Designing a minibinder for a bacterial zinc ribbon domain-containing protein

The site on this bacterial zinc ribbon domain-containing protein is largely helical and mixes aliphatic side chains with tyrosine, tryptophan and basic residues. A binder must cover its nonpolar surface without stripping water from polar groups that then find no partner. All structures and outcomes described here are computed, and none has been measured.

The target sequence is: METCPTCHAALKGEIRCRRCKTDLSRAADTASKAESHRLAAVEAYRSGRYEEMRRHAGRSFSLQRTPKNTPLFACAALLCGDYGLAVKLWKLHTGVRPTDKPFAPKKFPPQSQFP

The starting binder, of 64 residues, is: MEEELLKELEKIKKESKIPDSVFNPLSKLSLIMLKEGGDSEEAMKQVIKDFKEMIKILEELEKN

Co-folded model of the target and the binder:
């Protein structure tokens, strides 16, 4: 992480932003954990372990929703036979694909405790 | 429309390398989305587009 995610100031190798005084160690740690879970989900998919894929994809999504992990979680739900969740996640992905925007009201918003 | 959708999905399956373990759930999801869309020609076109995109995502997972 080379720029502060809050104010975009250069971090110069520090974990505390000099401009906004924000300690970024927690944000960087959360992002790293989300990416680790996303990669574990990909590995689980390649191994045919779809329940494990769902667990890791769900954790990654819950930690930090990204354009990469949202469709991954939808596919994991699909491969586990949870078509209701898969539809919800896929609509979330396609509805906000260009840029992530505030969640528009939907009949059933995503739940954070799917795993 | 259901029969027509399934014919199109089979074409895409032949053009891709996805196994039945992926194609079968994906087909079921596509049928569900078609019915939610009102079982119309417009809904079918959207479902086919989504089907292709999901395949592309899964193929990228295999490569990386």
């Amino acid at each position: 992480m080379e720029t502060c995610p809050t104010c975009h100031a250069a971090l110069k190798g520090e974990i505390r932003c000099r401009r906004c005084k924000t300690d970024l160690s927690r944000a960087a740690d959360t992002a790293s954990k989300a990416e680790s879970h996303r990669l574990a989900a990909v590995e689980a998919y390649r191994s045919g372990r779809y329940e494990e894929m769902r667990r890791h994809a769900g954790r990654s999504f819950s930690l930090q929703r990204t354009p990469k992990n949202t469709p991954l979680f939808a596919c994991a739900a699909l491969l586990c036979g949870d078509y209701g969740l898969a539809v919800k996640l896929w609509k979330l992905h396609t509805g906000v694909r260009p840029t992530d925007k505030p969640f528009a009201p939907k009949k059933f918003p995503p739940q954070s405790q799917f795993p | 429309m259901e029969e027509e959708l399934l014919k199109e999905l089979e074409k895409i399956k032949k053009e891709s390398k996805i196994p039945d373990s992926v194609f079968n759930p994906l087909s079921k999801l596509s049928l569900i989305m078609l019915k939610e869309g009102g079982d119309s020609e417009e809904a079918m076109k959207q479902v086919i587009k989504d089907f292709k995109e999901m395949i592309k995502i899964l193929e990228e997972l295999e490569k990386n």

The binder presents its second and third helices to the site. Each design adds mutations to the incumbent, the best binder so far, and is compared with it. Mutations are always in the binder, and the residues they are said to contact are always the target's.

(1) The mutations are S to L at position 21, which grazes Y50 and L79, and L to I at position 61, which packs against V42, Y45 and L72 and hydrogen-bonds through its backbone to R46. Predicted affinity slips, and the incumbent stays. Binder L21 rests on Y50, and I61 keeps the leucine's partners, so the contacts do not explain the decline.

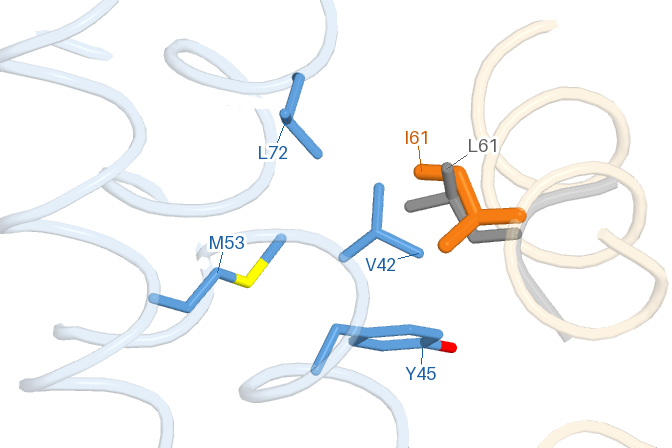
L to I at position 61 beside target V42, Y45, M53 and L72, with the old side chain gray, the new one orange and target residues blue. Dashes in these pictures mark polar contacts in a single prediction; the description keeps to bonds found in a majority of the models.

(2) M to E at position 54, which touches W90, accompanies L to M at position 58, which touches Y45 and C75. The binder is predicted to hold the target far more loosely, and both are discarded. Binder E54 lies against P71 and C75, M58 adds V42 and M53, and E62 stops packing on Y45. Burying a carboxylate among nonpolar groups is probably costly, though the methionine may share responsibility.

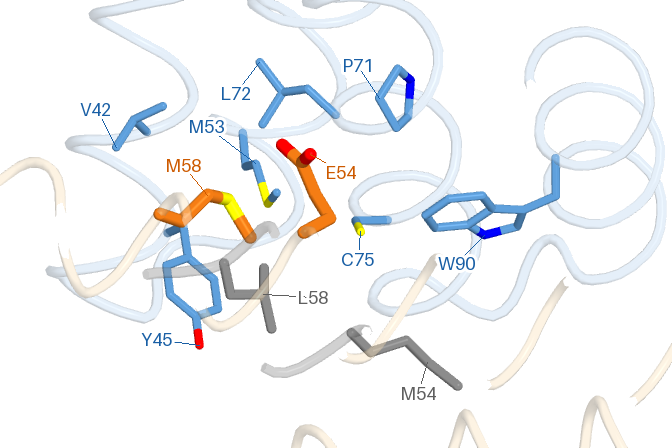
M to E at position 54 and L to M at position 58, with target Y45, P71, C75 and W90.

(3) Here S to H at position 21, near Y50 and L79, joins M to F at position 54, on W90. The pair appears to improve predicted binding and enters the incumbent. Binder H21 packs against Y50 and hydrogen-bonds to it, while F54 spans A74, C75, L78 and W90. Either the new polar bond or the ring's wider nonpolar coverage could account for the gain.

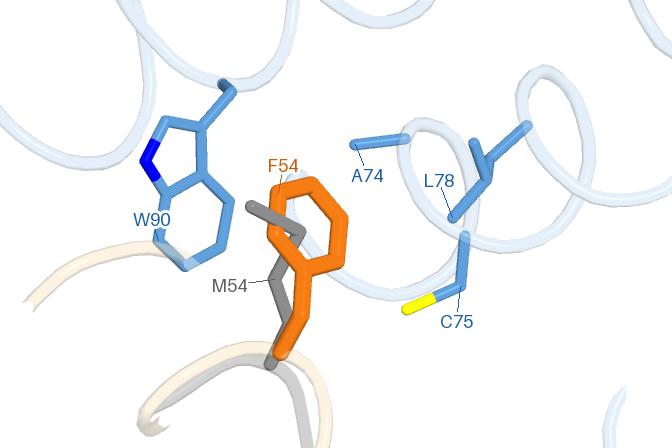
M to F at position 54, with target A74, C75, L78 and W90.

(4) M to I at position 33, which only brushes V87 and W90, is combined with L to Q at position 61, among V42, Y45 and L72. In the prediction this looks like a much worse binder, and it is rejected. No reliable bound arrangement emerges, so no new contacts can be assigned. An amide plausibly suits the leucine's nonpolar surroundings poorly, but its effect is not isolated.

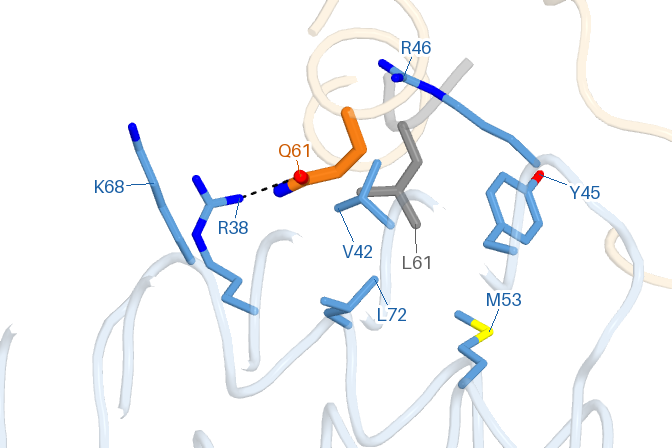
L to Q at position 61, with target V42, Y45, R46 and L72.

(5) L to M at position 58, on Y45 and C75, comes with E to F at position 62, which packs and hydrogen-bonds with Y45. The computed effect is strongly detrimental, and the incumbent stands. Binder M58 retains only C75, and F62 touches Y45 without the bond. Binder L29 also loses Y83 and L61 loses V42, suggesting a disturbed fit along both helices.

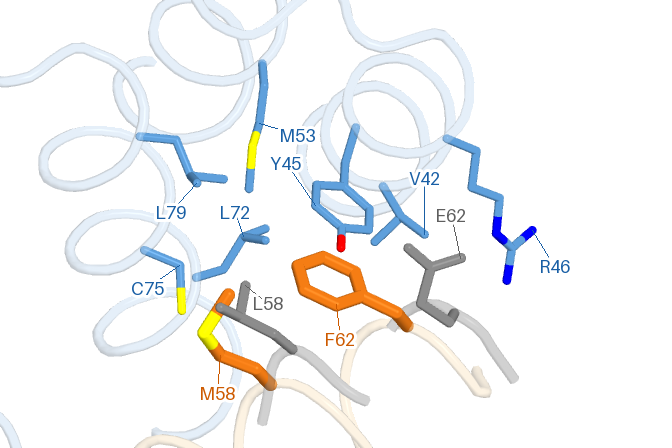
L to M at position 58 and E to F at position 62, with target Y45, R46 and C75.

(6) L to A at position 29 alters a residue touching L78, Y83 and V87, and L to K at position 61 alters one touching V42, Y45 and L72. The prediction is a far worse binder, which is set aside. The complex cannot be placed with confidence. Shrinking one well-packed leucine and putting a charge in place of another probably weakens two anchors at once.

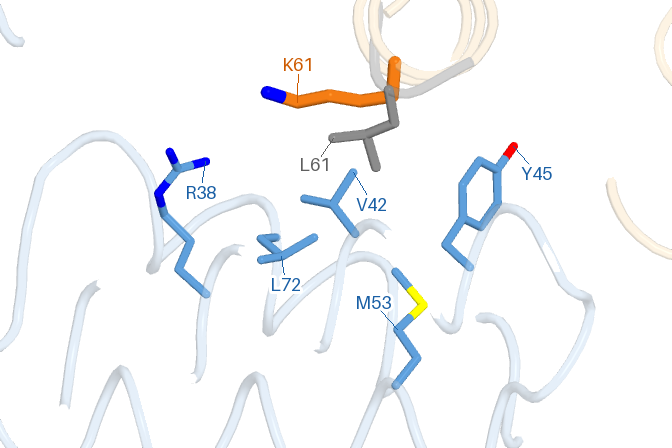
L to K at position 61, laid onto the earlier design's pose, with target V42, Y45 and L72.

(7) S to A at position 27, which has no stable partner, is paired with L to M at position 61, on V42, Y45 and L72. Modelled affinity falls, and neither is kept. Binder A27 remains out of contact, while M61 keeps the old partners and adds M53 and C75. The contacts offer no explanation, and wider reach alone does not ensure a gain.

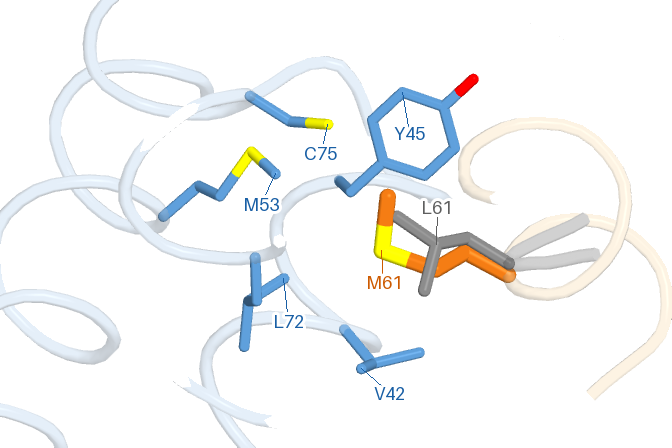
L to M at position 61, with target V42, Y45, M53, L72 and C75.

(8) The mutations are L to F at position 58, on Y45 and C75, and E to A at position 62, hydrogen-bonded to Y45. The binder is expected to grip more tightly and becomes the incumbent. Binder F58 extends to L78 and L79, while F54 gives up A74 and L78, and A62 merely skims Y45 and R46. The ring probably fills this nonpolar stretch more fully, and the glutamate's bond seems dispensable.

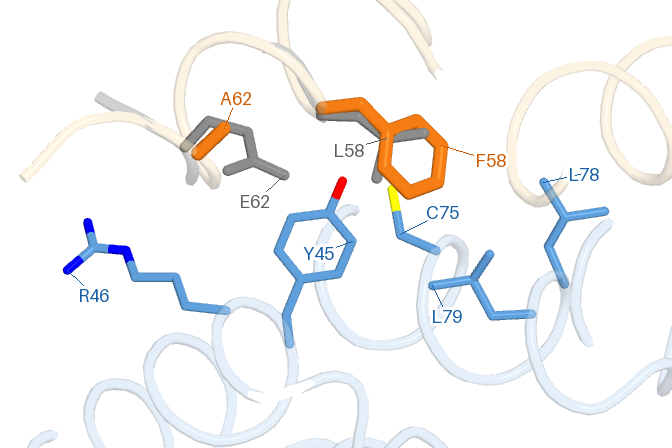
L to F at position 58 and E to A at position 62, with target Y45, R46, C75, L78 and L79.

(9) L to F at position 26, on L78, accompanies F to G at position 54, on C75 and W90. Together they appear to impair predicted binding and are dropped. Binder F26 and L29 reach W90, but G54 hardly meets it, D50 loses its hydrogen bond to it and E53 its packing. Glycine likely leaves a gap and destabilizes the helix, which the new contacts may not offset.

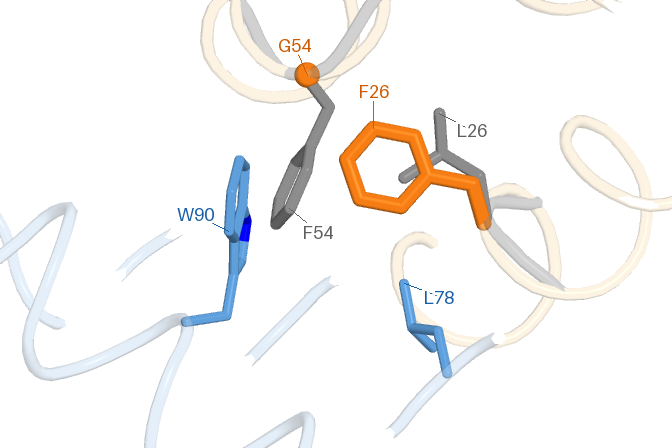
L to F at position 26 and F to G at position 54 by target L78 and W90, with the old binder laid onto the new pose.

(10) L to P at position 26, on L78, is made with I to L at position 32, on Y83. The variant looks far worse in the model and is not retained. Binder L32 adds V87, but P26 has no steady partner, P25 loses L78, L29 loses Y83, and H21 loses its bond to Y50. A second consecutive proline, lacking a backbone hydrogen-bond donor, may distort the helix.

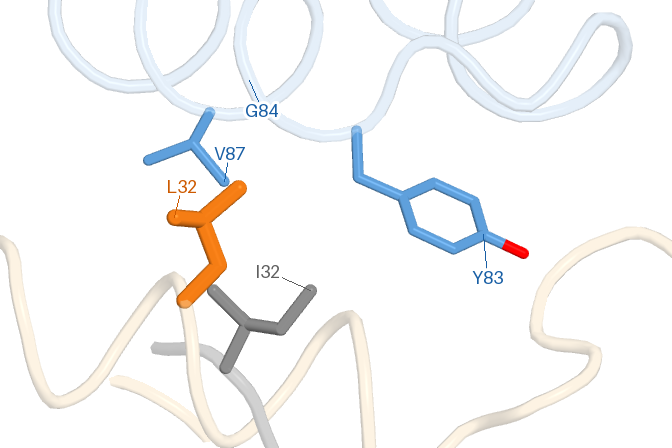
I to L at position 32, with target Y83, G84 and V87.

(11) L to T at position 26, on L78, joins I to A at position 57, on C75 and W90. The predicted effect is unfavorable, leaving the incumbent in place. Binder T26 still meets L78, but A57 keeps only W90. Binder H21 leaves Y50 and P25 leaves Y83, although L29 and F54 gain partners. The smaller side chains probably bury less nonpolar surface.

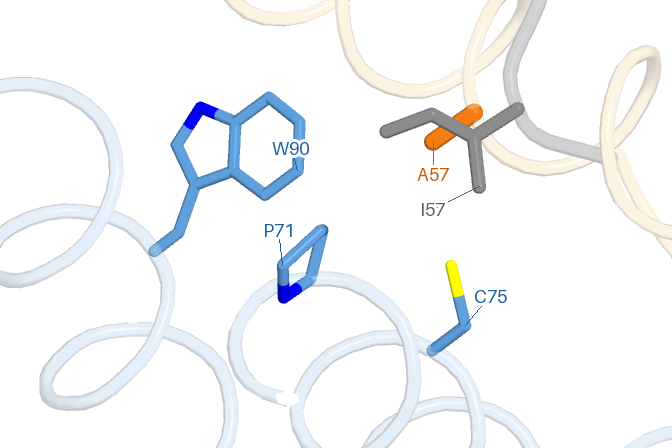
I to A at position 57, with target P71, C75 and W90.

(12) D to Y at position 50, which packs and hydrogen-bonds with W90, is combined with L to I at position 61, on V42, Y45 and L72. A much worse binder is predicted, and it is discarded. The new tyrosine touches W90 without bonding, I61 exchanges V42 for C75 and loses the backbone bond to R46, and binder E36 loses its salt bridge to K91. These polar losses may together explain the drop.

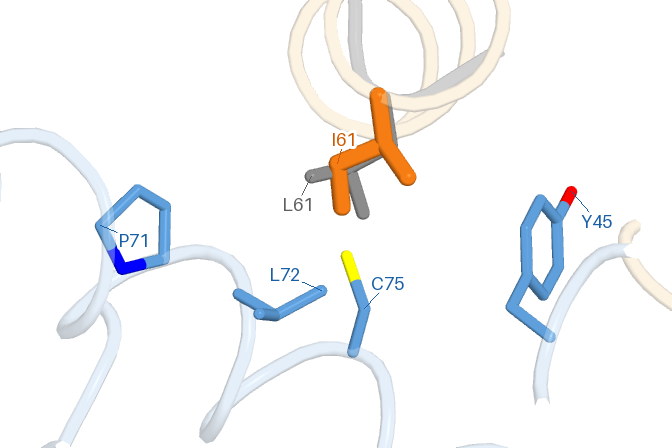
L to I at position 61 by target Y45, P71, L72 and C75, with the old binder laid onto the new pose.

(13) K to A at position 28, on Y83, comes with F to M at position 58, on Y45, C75, L78 and L79. Computed affinity declines, so the incumbent remains. Binder A28 still touches Y83, while M58 packs only on C75 and L79, with a backbone bond to Y45. As in designs 2 and 5, a flexible methionine may fill this space less well than the residue it replaces.

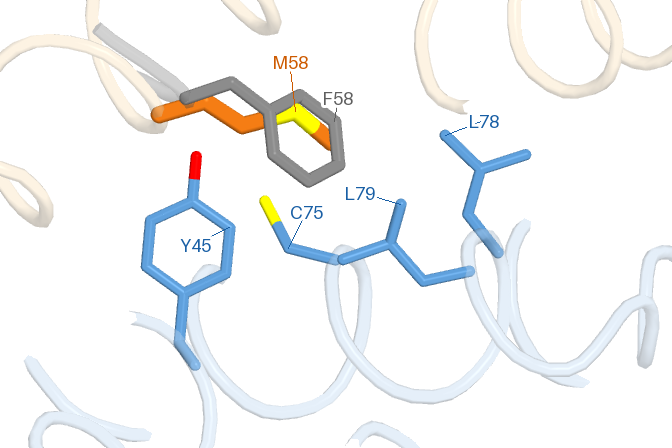
F to M at position 58, with target Y45, C75, L78 and L79.

(14) M to V at position 33, barely reaching V87 and W90, accompanies D to H at position 50, bonded to W90. The modelled hold is looser, and neither is adopted. Binder V33 packs on V87 and W90, and H50 on W90 and T94, but the hydrogen bond disappears and binder E53 and I57 leave W90. With design 12, this suggests that a small acceptor suits the indole better than a ring does.

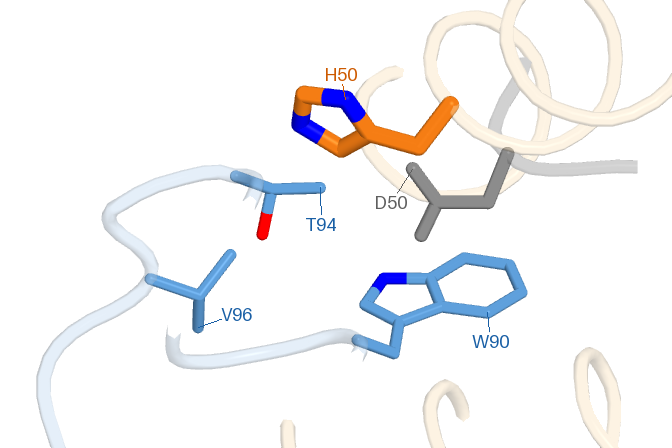
D to H at position 50, with target W90, T94 and V96.

(15) E to I at position 53, on W90, is paired with A to G at position 62, at the fringe of Y45 and R46. They appear to have no real effect on predicted binding, and the incumbent is kept. Both new residues repeat the old contacts. Position 53 probably contributes through its carbon atoms rather than its charge.

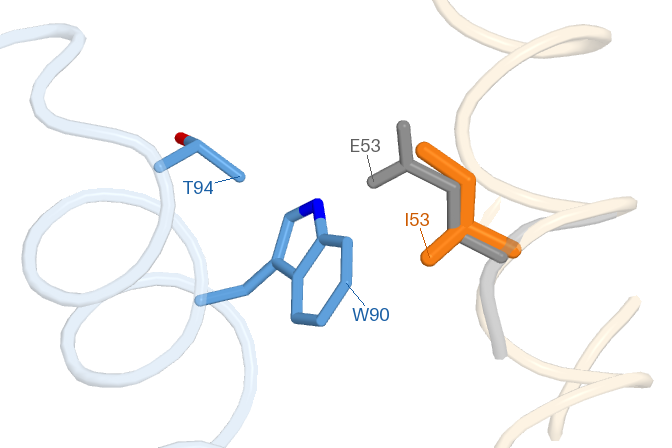
E to I at position 53, with target W90 and T94.

(16) S to Y at position 16, in the first helix, joins I to V at position 18, in the following loop, where neither old residue has a steady partner. The variant looks like a better binder in the prediction and becomes the incumbent. Neither new residue makes steady contact, but binder H21 moves its hydrogen bond from Y50 to Y45, F54 regains L78, and P25 loses Y83. The benefit is presumably indirect, perhaps through altered helix packing.

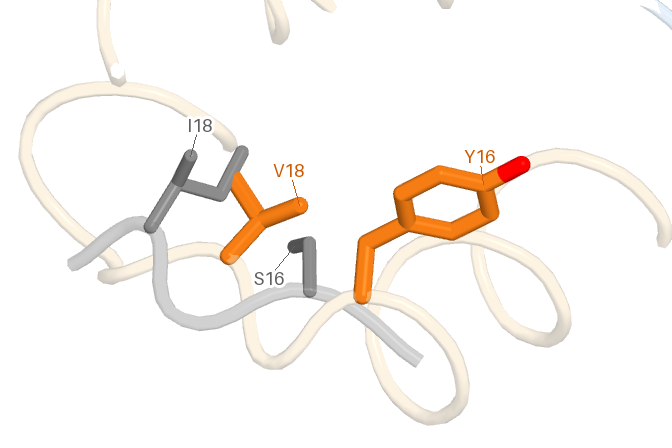
S to Y at position 16 and I to V at position 18, with the old binder laid onto the new pose and no target residue close enough to draw.

(17) E to D at position 36 shortens the salt-bridge partner of K91, and K to M at position 56 alters a residue without steady contact. The computed effect is neutral, and neither is carried forward. Binder D36 loses the bridge, while M56 and Y16 meet F103 and P105, and Y16 forms a backbone bond with F108. These gains may offset the loss, or both may matter little.

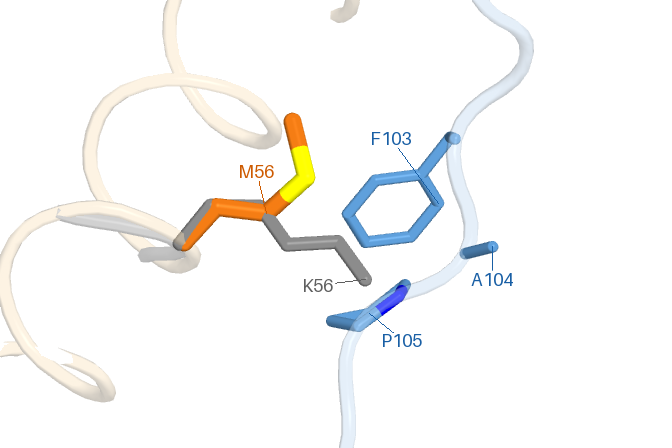
K to M at position 56 by target F103, A104 and P105, with the old binder laid onto the new pose.

(18) E to K at position 15, which has no stable partner, comes with L to M at position 61, now packed on Y45 and L72. Predicted binding is essentially unchanged, so the incumbent stays. Binder K15 makes no steady contact, and M61 trades L72 for V42, M53 and C75 while keeping the backbone bond to R46. Methionine seems tolerable here, hinting that design 7 suffered from its other mutation or its different background.

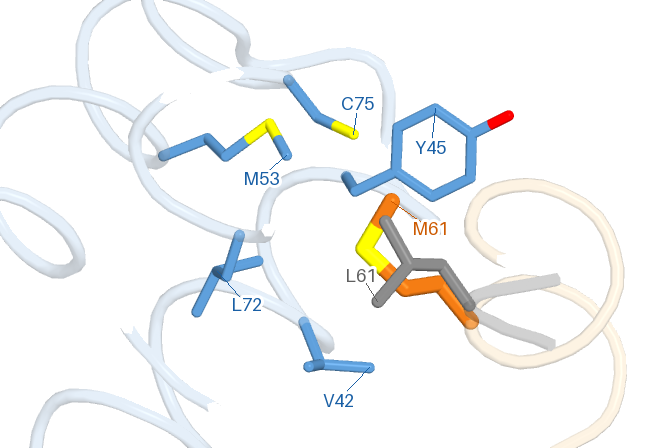
L to M at position 61, with target V42, Y45, M53, L72 and C75.

(19) F to L at position 54, on C75, L78 and W90, accompanies L to M at position 61, on Y45 and L72. Predicted affinity is preserved, and the incumbent is not replaced. Binder L54 touches only W90, M61 repeats its contacts from design 18, and P25 regains Y83. In this background, a sizeable nonpolar residue apparently suffices at position 54.

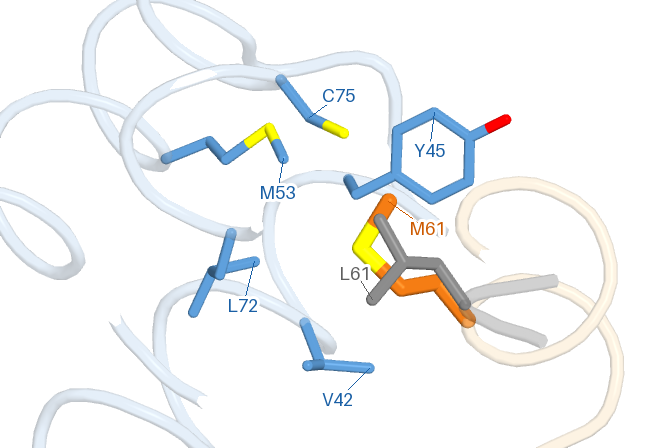
L to M at position 61, drawn with target V42, Y45, M53, L72 and C75.

Design 16 is the best overall. It carries Y16, V18, H21, F54, F58 and A62, has a confidently modelled interface, and is predicted to bind far better than the starting binder.

Its sequence is: MEEELLKELEKIKKEYKVPDHVFNPLSKLSLIMLKEGGDSEEAMKQVIKDFKEFIKIFEELAKN

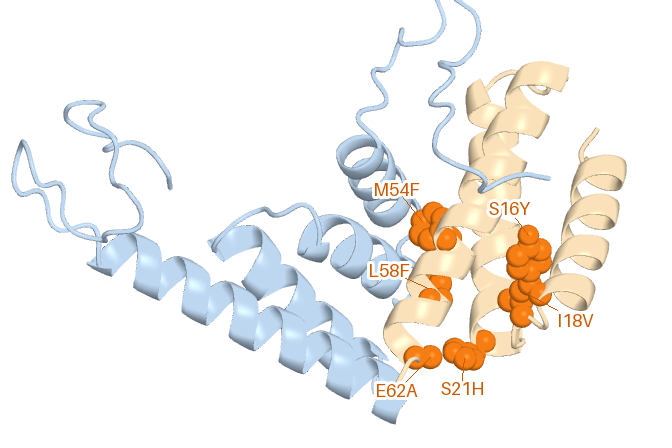
The whole final complex, with the target pale blue, the binder pale orange and side chains that differ from the start as orange spheres.

The predictions favor a continuous nonpolar face, although paired mutations leave individual contributions uncertain. On the binder's third helix, this means phenylalanine at 58 against target Y45, C75, L78 and L79, phenylalanine or leucine at 54 and isoleucine at 57 against W90, and leucine or possibly methionine at 61 near Y45. On the second helix, the favored design keeps leucines at 26 and 29 over target L78, with position 29 also reaching Y83 and V87.

Around this face, the predictions favor histidine at 21 bonding to a target tyrosine, aspartate at 50 bonding to W90, and the backbone of 61 bonding to R46. Position 62 can be small, position 53 tolerates isoleucine, and the salt bridge from 36 to target K91 seems replaceable. The models argue against charge or glycine at 54, methionine at 58, polar side chains or isoleucine at 61, rings at 50, proline at 26, and alanine at 29 or 57.